Designing a minibinder against GrlR

The surface that this binder covered was a stretch of beta sheet, rich in leucine and valine, with two glycines in one strand and basic side chains and loops around it. It belonged to GrlR, a negative regulator of type III secretion, from Nitrobacteraceae.

Here was our target: MLQNGLYSIAFNAGLGGSGGAGVVVLCDGVLLGGDSSLLYKGAYSQRDGKFEATVRTSRHANEIPSLFGLDEATLSFAGTIIRGDARGFGASPQVPDIRLEVHLKFRAPI

And here was the 84-residue starting binder, which met it with two helices and their connecting loop: MSREDRKLLRDIARQLALLLEFQDEFKDSKSKDLIRRIFRYLERGFEKFRREYEKDPSNEELRRDYEETRREFEEARRKYLASN

Structure prediction before any mutation:
Amino acid sequence: MLQNGLYSIAFNAGLGGSGGAGVVVLCDGVLLGGDSSLLYKGAYSQRDGKFEATVRTSRHANEIPSLFGLDEATLSFAGTIIRGDARGFGASPQVPDIRLEVHLKFRAPI
Amino acid sequence: MSREDRKLLRDIARQLALLLEFQDEFKDSKSKDLIRRIFRYLERGFEKFRREYEKDPSNEELRRDYEETRREFEEARRKYLASN
């Protein structure tokens, strides 16, 4: 089960580039976060050891290109919950050539 | 407080400052409540770190971590108090 709290997120795009890392906060179906390039705002749900999320990203860094090359994108994530951590995949029709692998690690309750 | 815990405090401080810089996107009550909880976590964590540093101020690695963490915390705190 994904506990309300602070998570480290690591993500990897399958296009030969390296991934990135950020912080997300999950609380009662609300997701907020960001990394050096993007803000995240979205929602998540969980059932039977699985999670789903819909996340809007927006670029906040003028000098740093976003992973997706877009100012805004909406991504859908799905995956599995493993002892309070999670791993899964995300995609967006706006960037059909990119599939993100993501890992969330629980760091602290909020 | 482990080295990993200290890094988490810095990452969270940067994250909070980011959320506060773009707070027009987080005006709903659930987002505001979550931002407040993040600040309270950061406050408690930094206070704990400060006390641990004060017990071992000659530790050079700890001093560098503390100075960096304090800068990030004070920036986040300044933005939080200006908005709340």

None of these binders was made or assayed, so every structure and outcome is a prediction. At each step, a script placed mutations in the working design, meaning the best binder so far.

Step 1. I12L+L18S yielded a binder predicted to grip the target more firmly than the starting design. In the first helix, Leu12 leaned on the target's Leu6, as isoleucine had. Ser18 gave up leucine's contact with target Leu39 but stayed against His60. Meanwhile, binder Leu8 reached target Leu6, and binder Gln15 hydrogen-bonded to the backbone of target Asp35. Perhaps the smaller serine let the helix settle. Both mutations were kept.

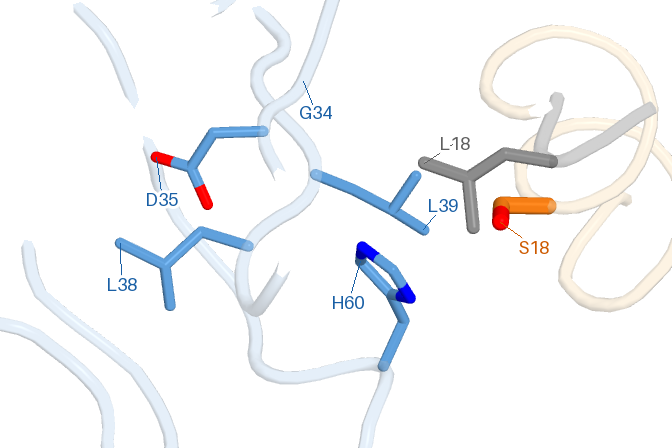
L18S beside target Leu39 and His60, with the old side chain gray, the new one orange and target residues blue. Dashes in these pictures mark polar contacts in a single prediction; the discussion ignores those that don't recur across predictions.

Step 2. Against the working design, L12I+L34Y was predicted to leave a far poorer binder. It could not be placed reliably, so we had no new contacts to inspect. Ile12 merely restored the starting residue, which cast suspicion on the second helix: Leu34 had rested on the target's Val25, Cys27 and Leu32, where tyrosine may have been too bulky. The pair was dropped.

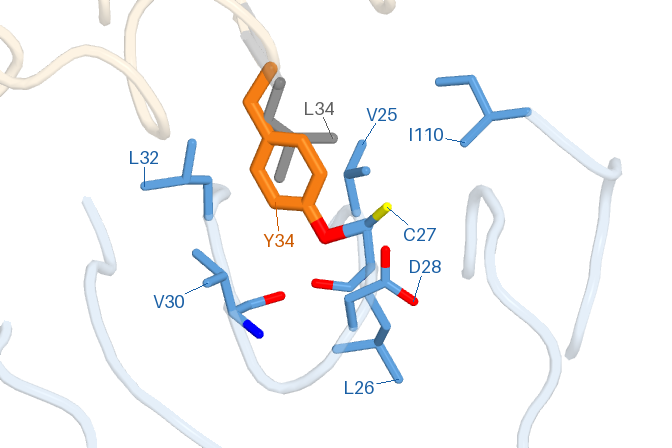
L34Y among target Val25, Cys27, Val30 and Leu32.

Step 3. Introduced into the binder, L34F+Y41W gave a severely compromised computed affinity. Phe34 kept leucine's partners and added target Val30, while Trp41, further along the second helix, covered target Leu6, Ala108 and Ile110 as tyrosine had. Those contacts did not explain the loss, although larger rings may have strained the fit. Neither mutation stayed.

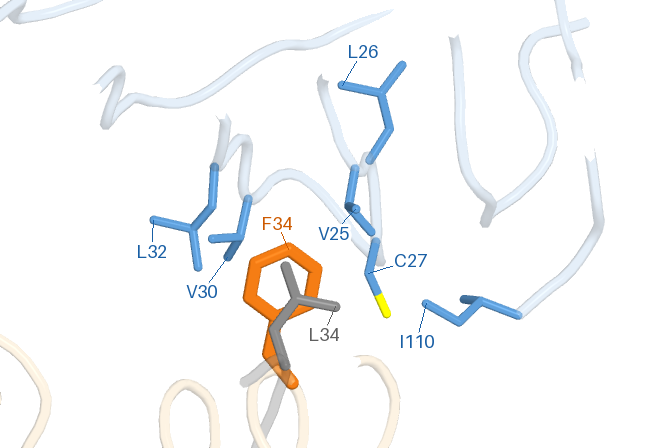
L34F with target Val25, Cys27, Val30 and Leu32.

Step 4. With L8N+R37M, the binder was expected to bind much less strongly. Leu8 had lain against the target's Leu6 and Arg107, whereas asparagine only grazed Arg107. Met37 made fuller contact than arginine had, reaching target Cys27 and Ile110. The lost cover at position 8 therefore seemed the likelier cause, though neither change was tried alone. Both were discarded.

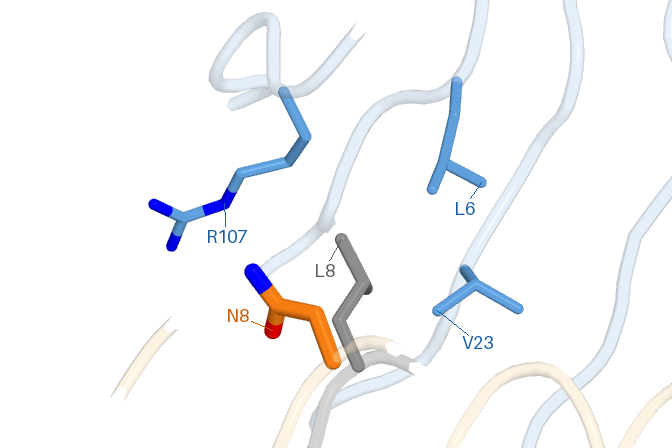
L8N near target Leu6 and Arg107.

Step 5. Basically, F22R+L34V+R37K pushed predicted binding upward. In the binder's loop, Arg22 stayed on target Leu39 and traded phenylalanine's contact with His60 for a hydrogen bond to the Arg59 backbone. Val34 nestled among target Val25, Cys27 and Leu32 and added Val30, suggesting that a compact nonpolar group suited this patch. Lys37, like the arginine before it, only brushed the target. All three entered the working design and shared the credit.

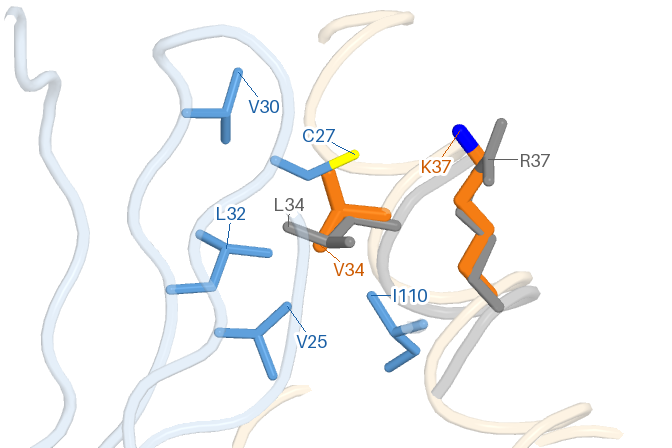
L34V+R37K facing target Val25, Cys27, Val30, Leu32 and Ile110.

Step 6. E4R+V34K+Y41F yielded a binder modelled to grip far less firmly than the working design. No dependable placement emerged. Lysine plausibly put a charge into the greasy patch that Val34 had occupied. But Arg4 might also have repelled the target's Arg107, and Phe41 lacked tyrosine's hydroxyl, so we could not assign the blame. None was retained.

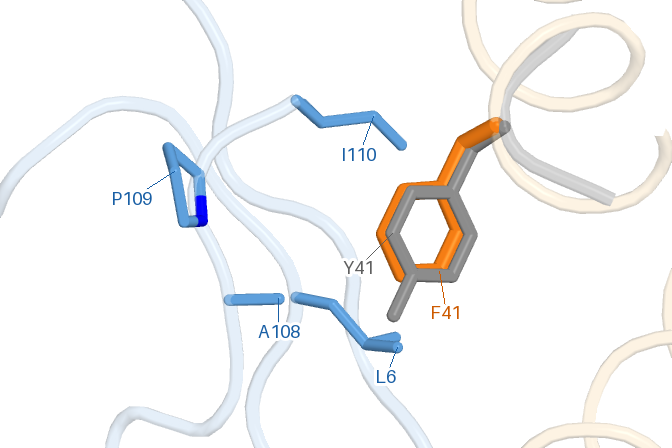
Y41F, laid onto the earlier design's pose, beside target Leu6, Ala108 and Ile110.

Step 7. Against the working design, L12F+Q15S+K37R was predicted to make a poorer binder. Phe12 spread from target Leu6 onto Val23, Val24 and Val25, and Arg37 hydrogen-bonded to the backbone of target Ile110. However, Ser15 lost glutamine's close packing and its hydrogen bonds to target Asp35 and His60, while binder Tyr41 came away from target Ala108 and Ile110. Apparently the losses outweighed the gains, and the set was dropped.

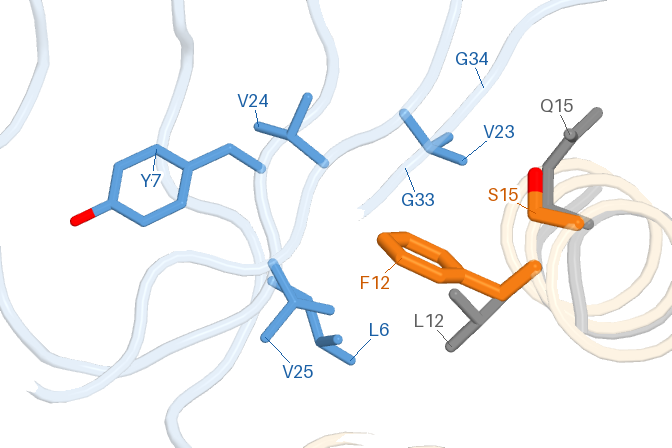
L12F+Q15S over target Leu6, Val23, Val25 and Gly34.

Step 8. Introduced together, L19I+I35M left the computed affinity roughly conserved. Ile19 loosened leucine's hold on target Leu39, and Met35 skimmed target Leu32 just as isoleucine had. These nonpolar swaps seemed to matter little, and the working design stood.

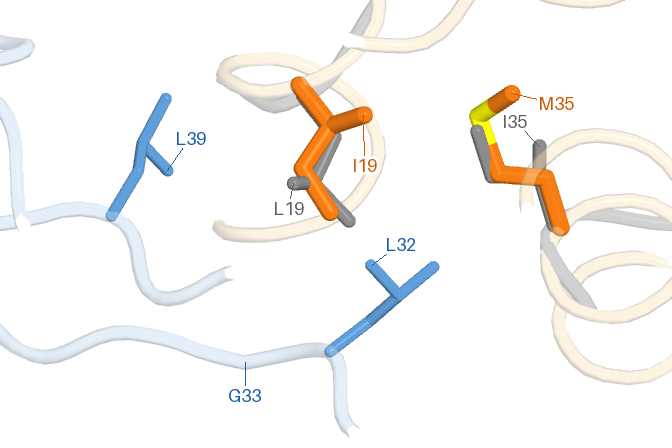
L19I+I35M near target Leu32, Gly33 and Leu39.

Step 9. Carrying E4K+L19Y, the binder was expected to bind about as strongly as before. Tyr19 reached beyond target Leu39 to Leu32 and Gly33, hydrogen-bonding to the glycine's backbone. Lys4, though, set a positive charge near target Arg107, and binder Gln15 slipped off target Val23 and Asp35 while bonding to Gly34. The effects may have cancelled, and neither mutation was kept.

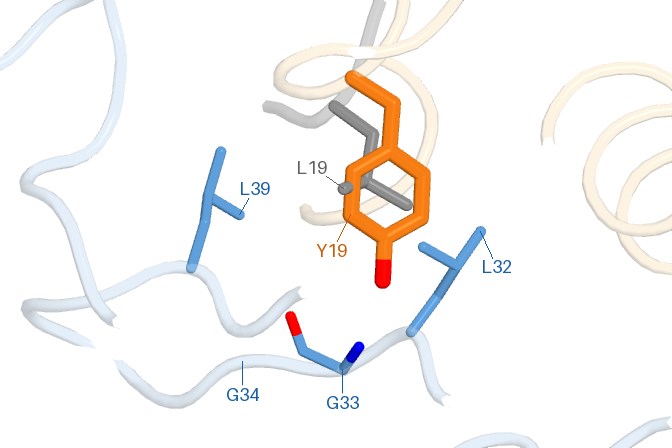
L19Y beside target Leu32, Gly33 and Leu39.

Step 10. D11N+R22K pushed predicted binding essentially nowhere. Asn11 was as marginal to target Val23 as aspartate had been. Lys22 preserved arginine's contact with target Leu39 and its bond to the Arg59 backbone, and added Ala61, so either long, basic side chain seemed to serve. The working design was unchanged.

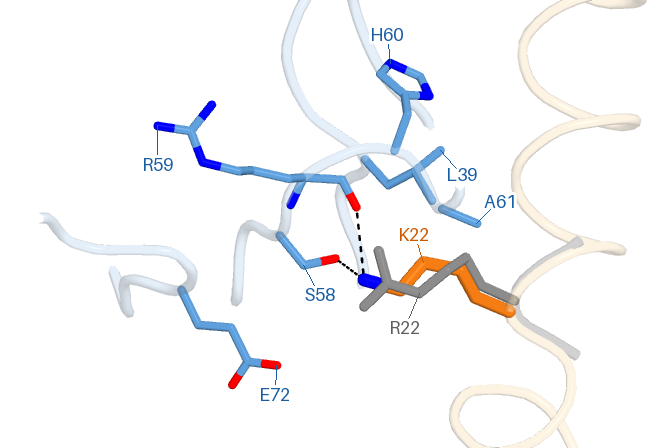
R22K with target Leu39, Arg59 and Ala61.

Step 11. Q15V+E25L yielded a binder predicted to grip more firmly than the working design. Val15 gave up glutamine's hydrogen bonds but sat snugly on the target's Val23, Gly33 and Gly34. Glycines leave the backbone exposed, and valine probably covered it as serine had not. In the loop, Leu25 kept the main-chain hydrogen bond to target Lys41 and removed a negative charge near target Glu72. Either change could have helped, and both went forward.

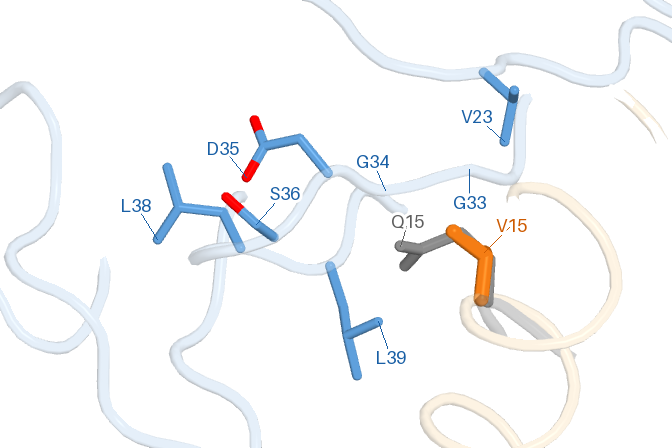
Q15V over target Val23, Gly33 and Gly34.

Step 12. Against this new working design, K30Q+Y41M was predicted to leave binding much the same. Gln30 rested on target Val30 as lysine had. Met41 lost tyrosine's contact with target Ala108 but held Leu6 and Ile110, suggesting that a ring was not essential there. The pair was set aside.

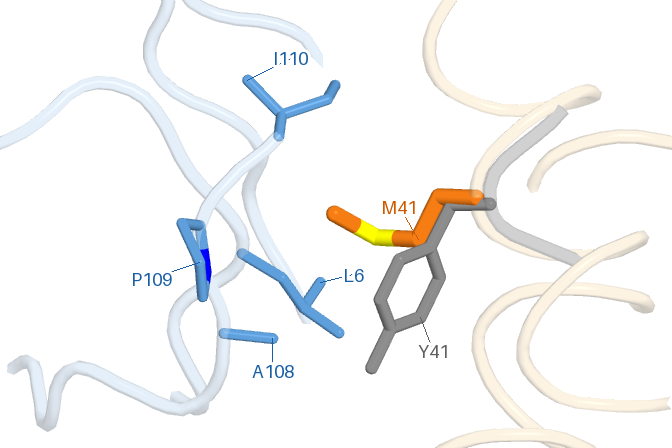
Y41M among target Leu6, Ala108 and Ile110.

Step 13. Introduced into the binder, L8V+F39Y gave a largely conserved modelled affinity. Val8 still reached the target's Leu6 and Arg107, so a shorter nonpolar group appeared sufficient. Binder position 39 had no lasting contact with the target, whichever ring it carried. Neither mutation was adopted.

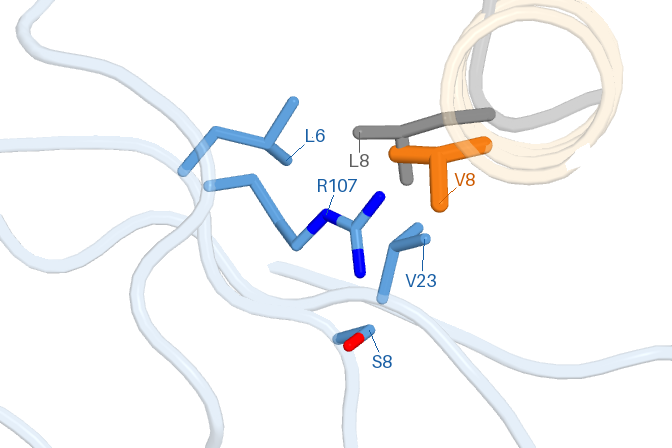
L8V beside target Leu6 and Arg107.

Step 14. With L8E+F26Y, the binder was expected to hold on about as strongly. Glu8 kept leucine's contacts with target Leu6 and Arg107 and added a salt bridge to the arginine. Recalling asparagine, we could infer that maintaining those contacts mattered more than polarity. Tyr26 stayed on target Leu32 and Lys41 but lost Leu39. The working design stayed as it was.

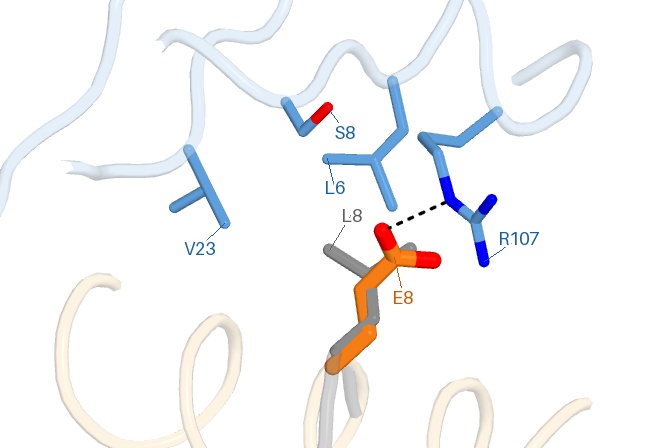
L8E with target Leu6 and Arg107.

Step 15. Basically, D11Y+S18P pushed computed binding downward. Tyr11 engaged far more than aspartate had, hydrogen-bonding to the backbone of target Ala21 and Ser36, and Pro18 kept serine's contacts with target Leu39 and His60. Yet binder Asp5 lost its salt bridge to target Arg107, and binder Arg22 its bond to target Arg59. Proline, which lacks a backbone amide hydrogen, may have distorted the first helix. Both mutations were rejected.

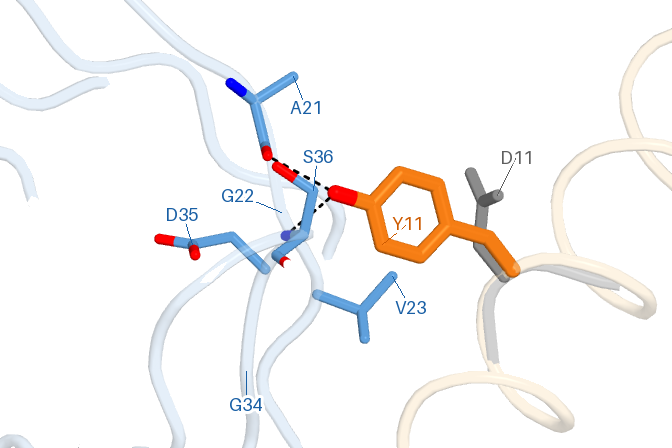
D11Y near target Ala21, Val23, Asp35 and Ser36.

Step 16. E4A+D11E yielded a binder predicted to grip about as firmly as the working design. By then Glu4 had formed a salt bridge with target Arg107, which alanine gave up, perhaps cheaply because binder Asp5 also paired with that arginine. Glu11, like aspartate, scarcely met target Val23. Neither mutation was kept.

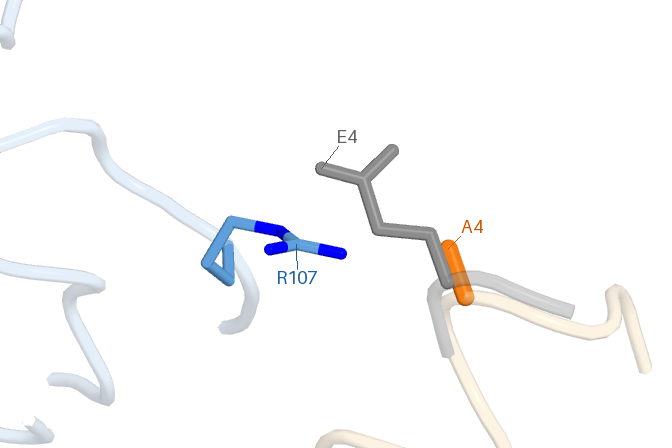
E4A beside target Arg107.

The best design overall was thus the one from step 11, carrying I12L+Q15V+L18S+F22R+E25L+L34V+R37K. It was predicted to bind far better than the starting design, with a confidently modelled interface.

This was its sequence: MSREDRKLLRDLARVLASLLERQDLFKDSKSKDVIRKIFRYLERGFEKFRREYEKDPSNEELRRDYEETRREFEEARRKYLASN

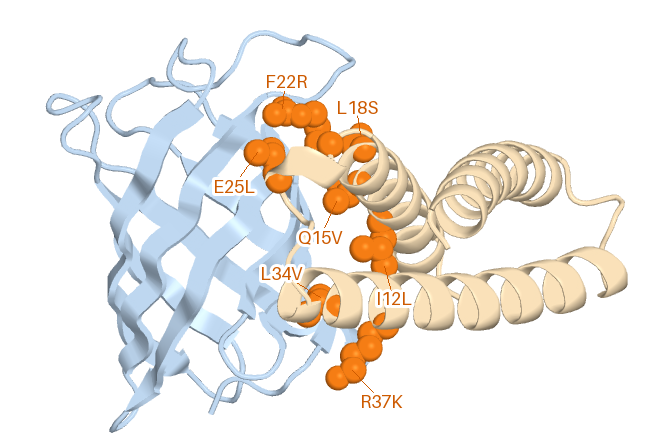
The whole final complex, with the target pale blue, the binder pale orange and side chains that differ from the start as orange spheres.

So what did this target want? The predictions favored compact nonpolar side chains against the sheet: binder Val15 over target Val23, Gly33 and Gly34, and binder Val34 among target Val25, Cys27, Val30 and Leu32. The binder's Leu12, Leu19, Phe26, Ile38 and Tyr41 extended that cover, with methionine tolerated at 41. At position 8, leucine, valine and glutamate all served, each reaching target Leu6 and Arg107.

Around that core, the predictions favored a small serine at binder position 18, arginine or lysine at 22 to bond with the target's backbone, and an uncharged residue at 25. The binder's Asp5 and Asp28 supplied salt bridges to target Arg107 and Lys41.

They argued against aromatic or charged residues at 34, asparagine at 8, serine at 15 and proline at 18. Because mutations always came in groups, each of these preferences remained an inference. And added contacts alone were a poor guide, since several larger side chains touched more of the target in designs predicted to bind less well.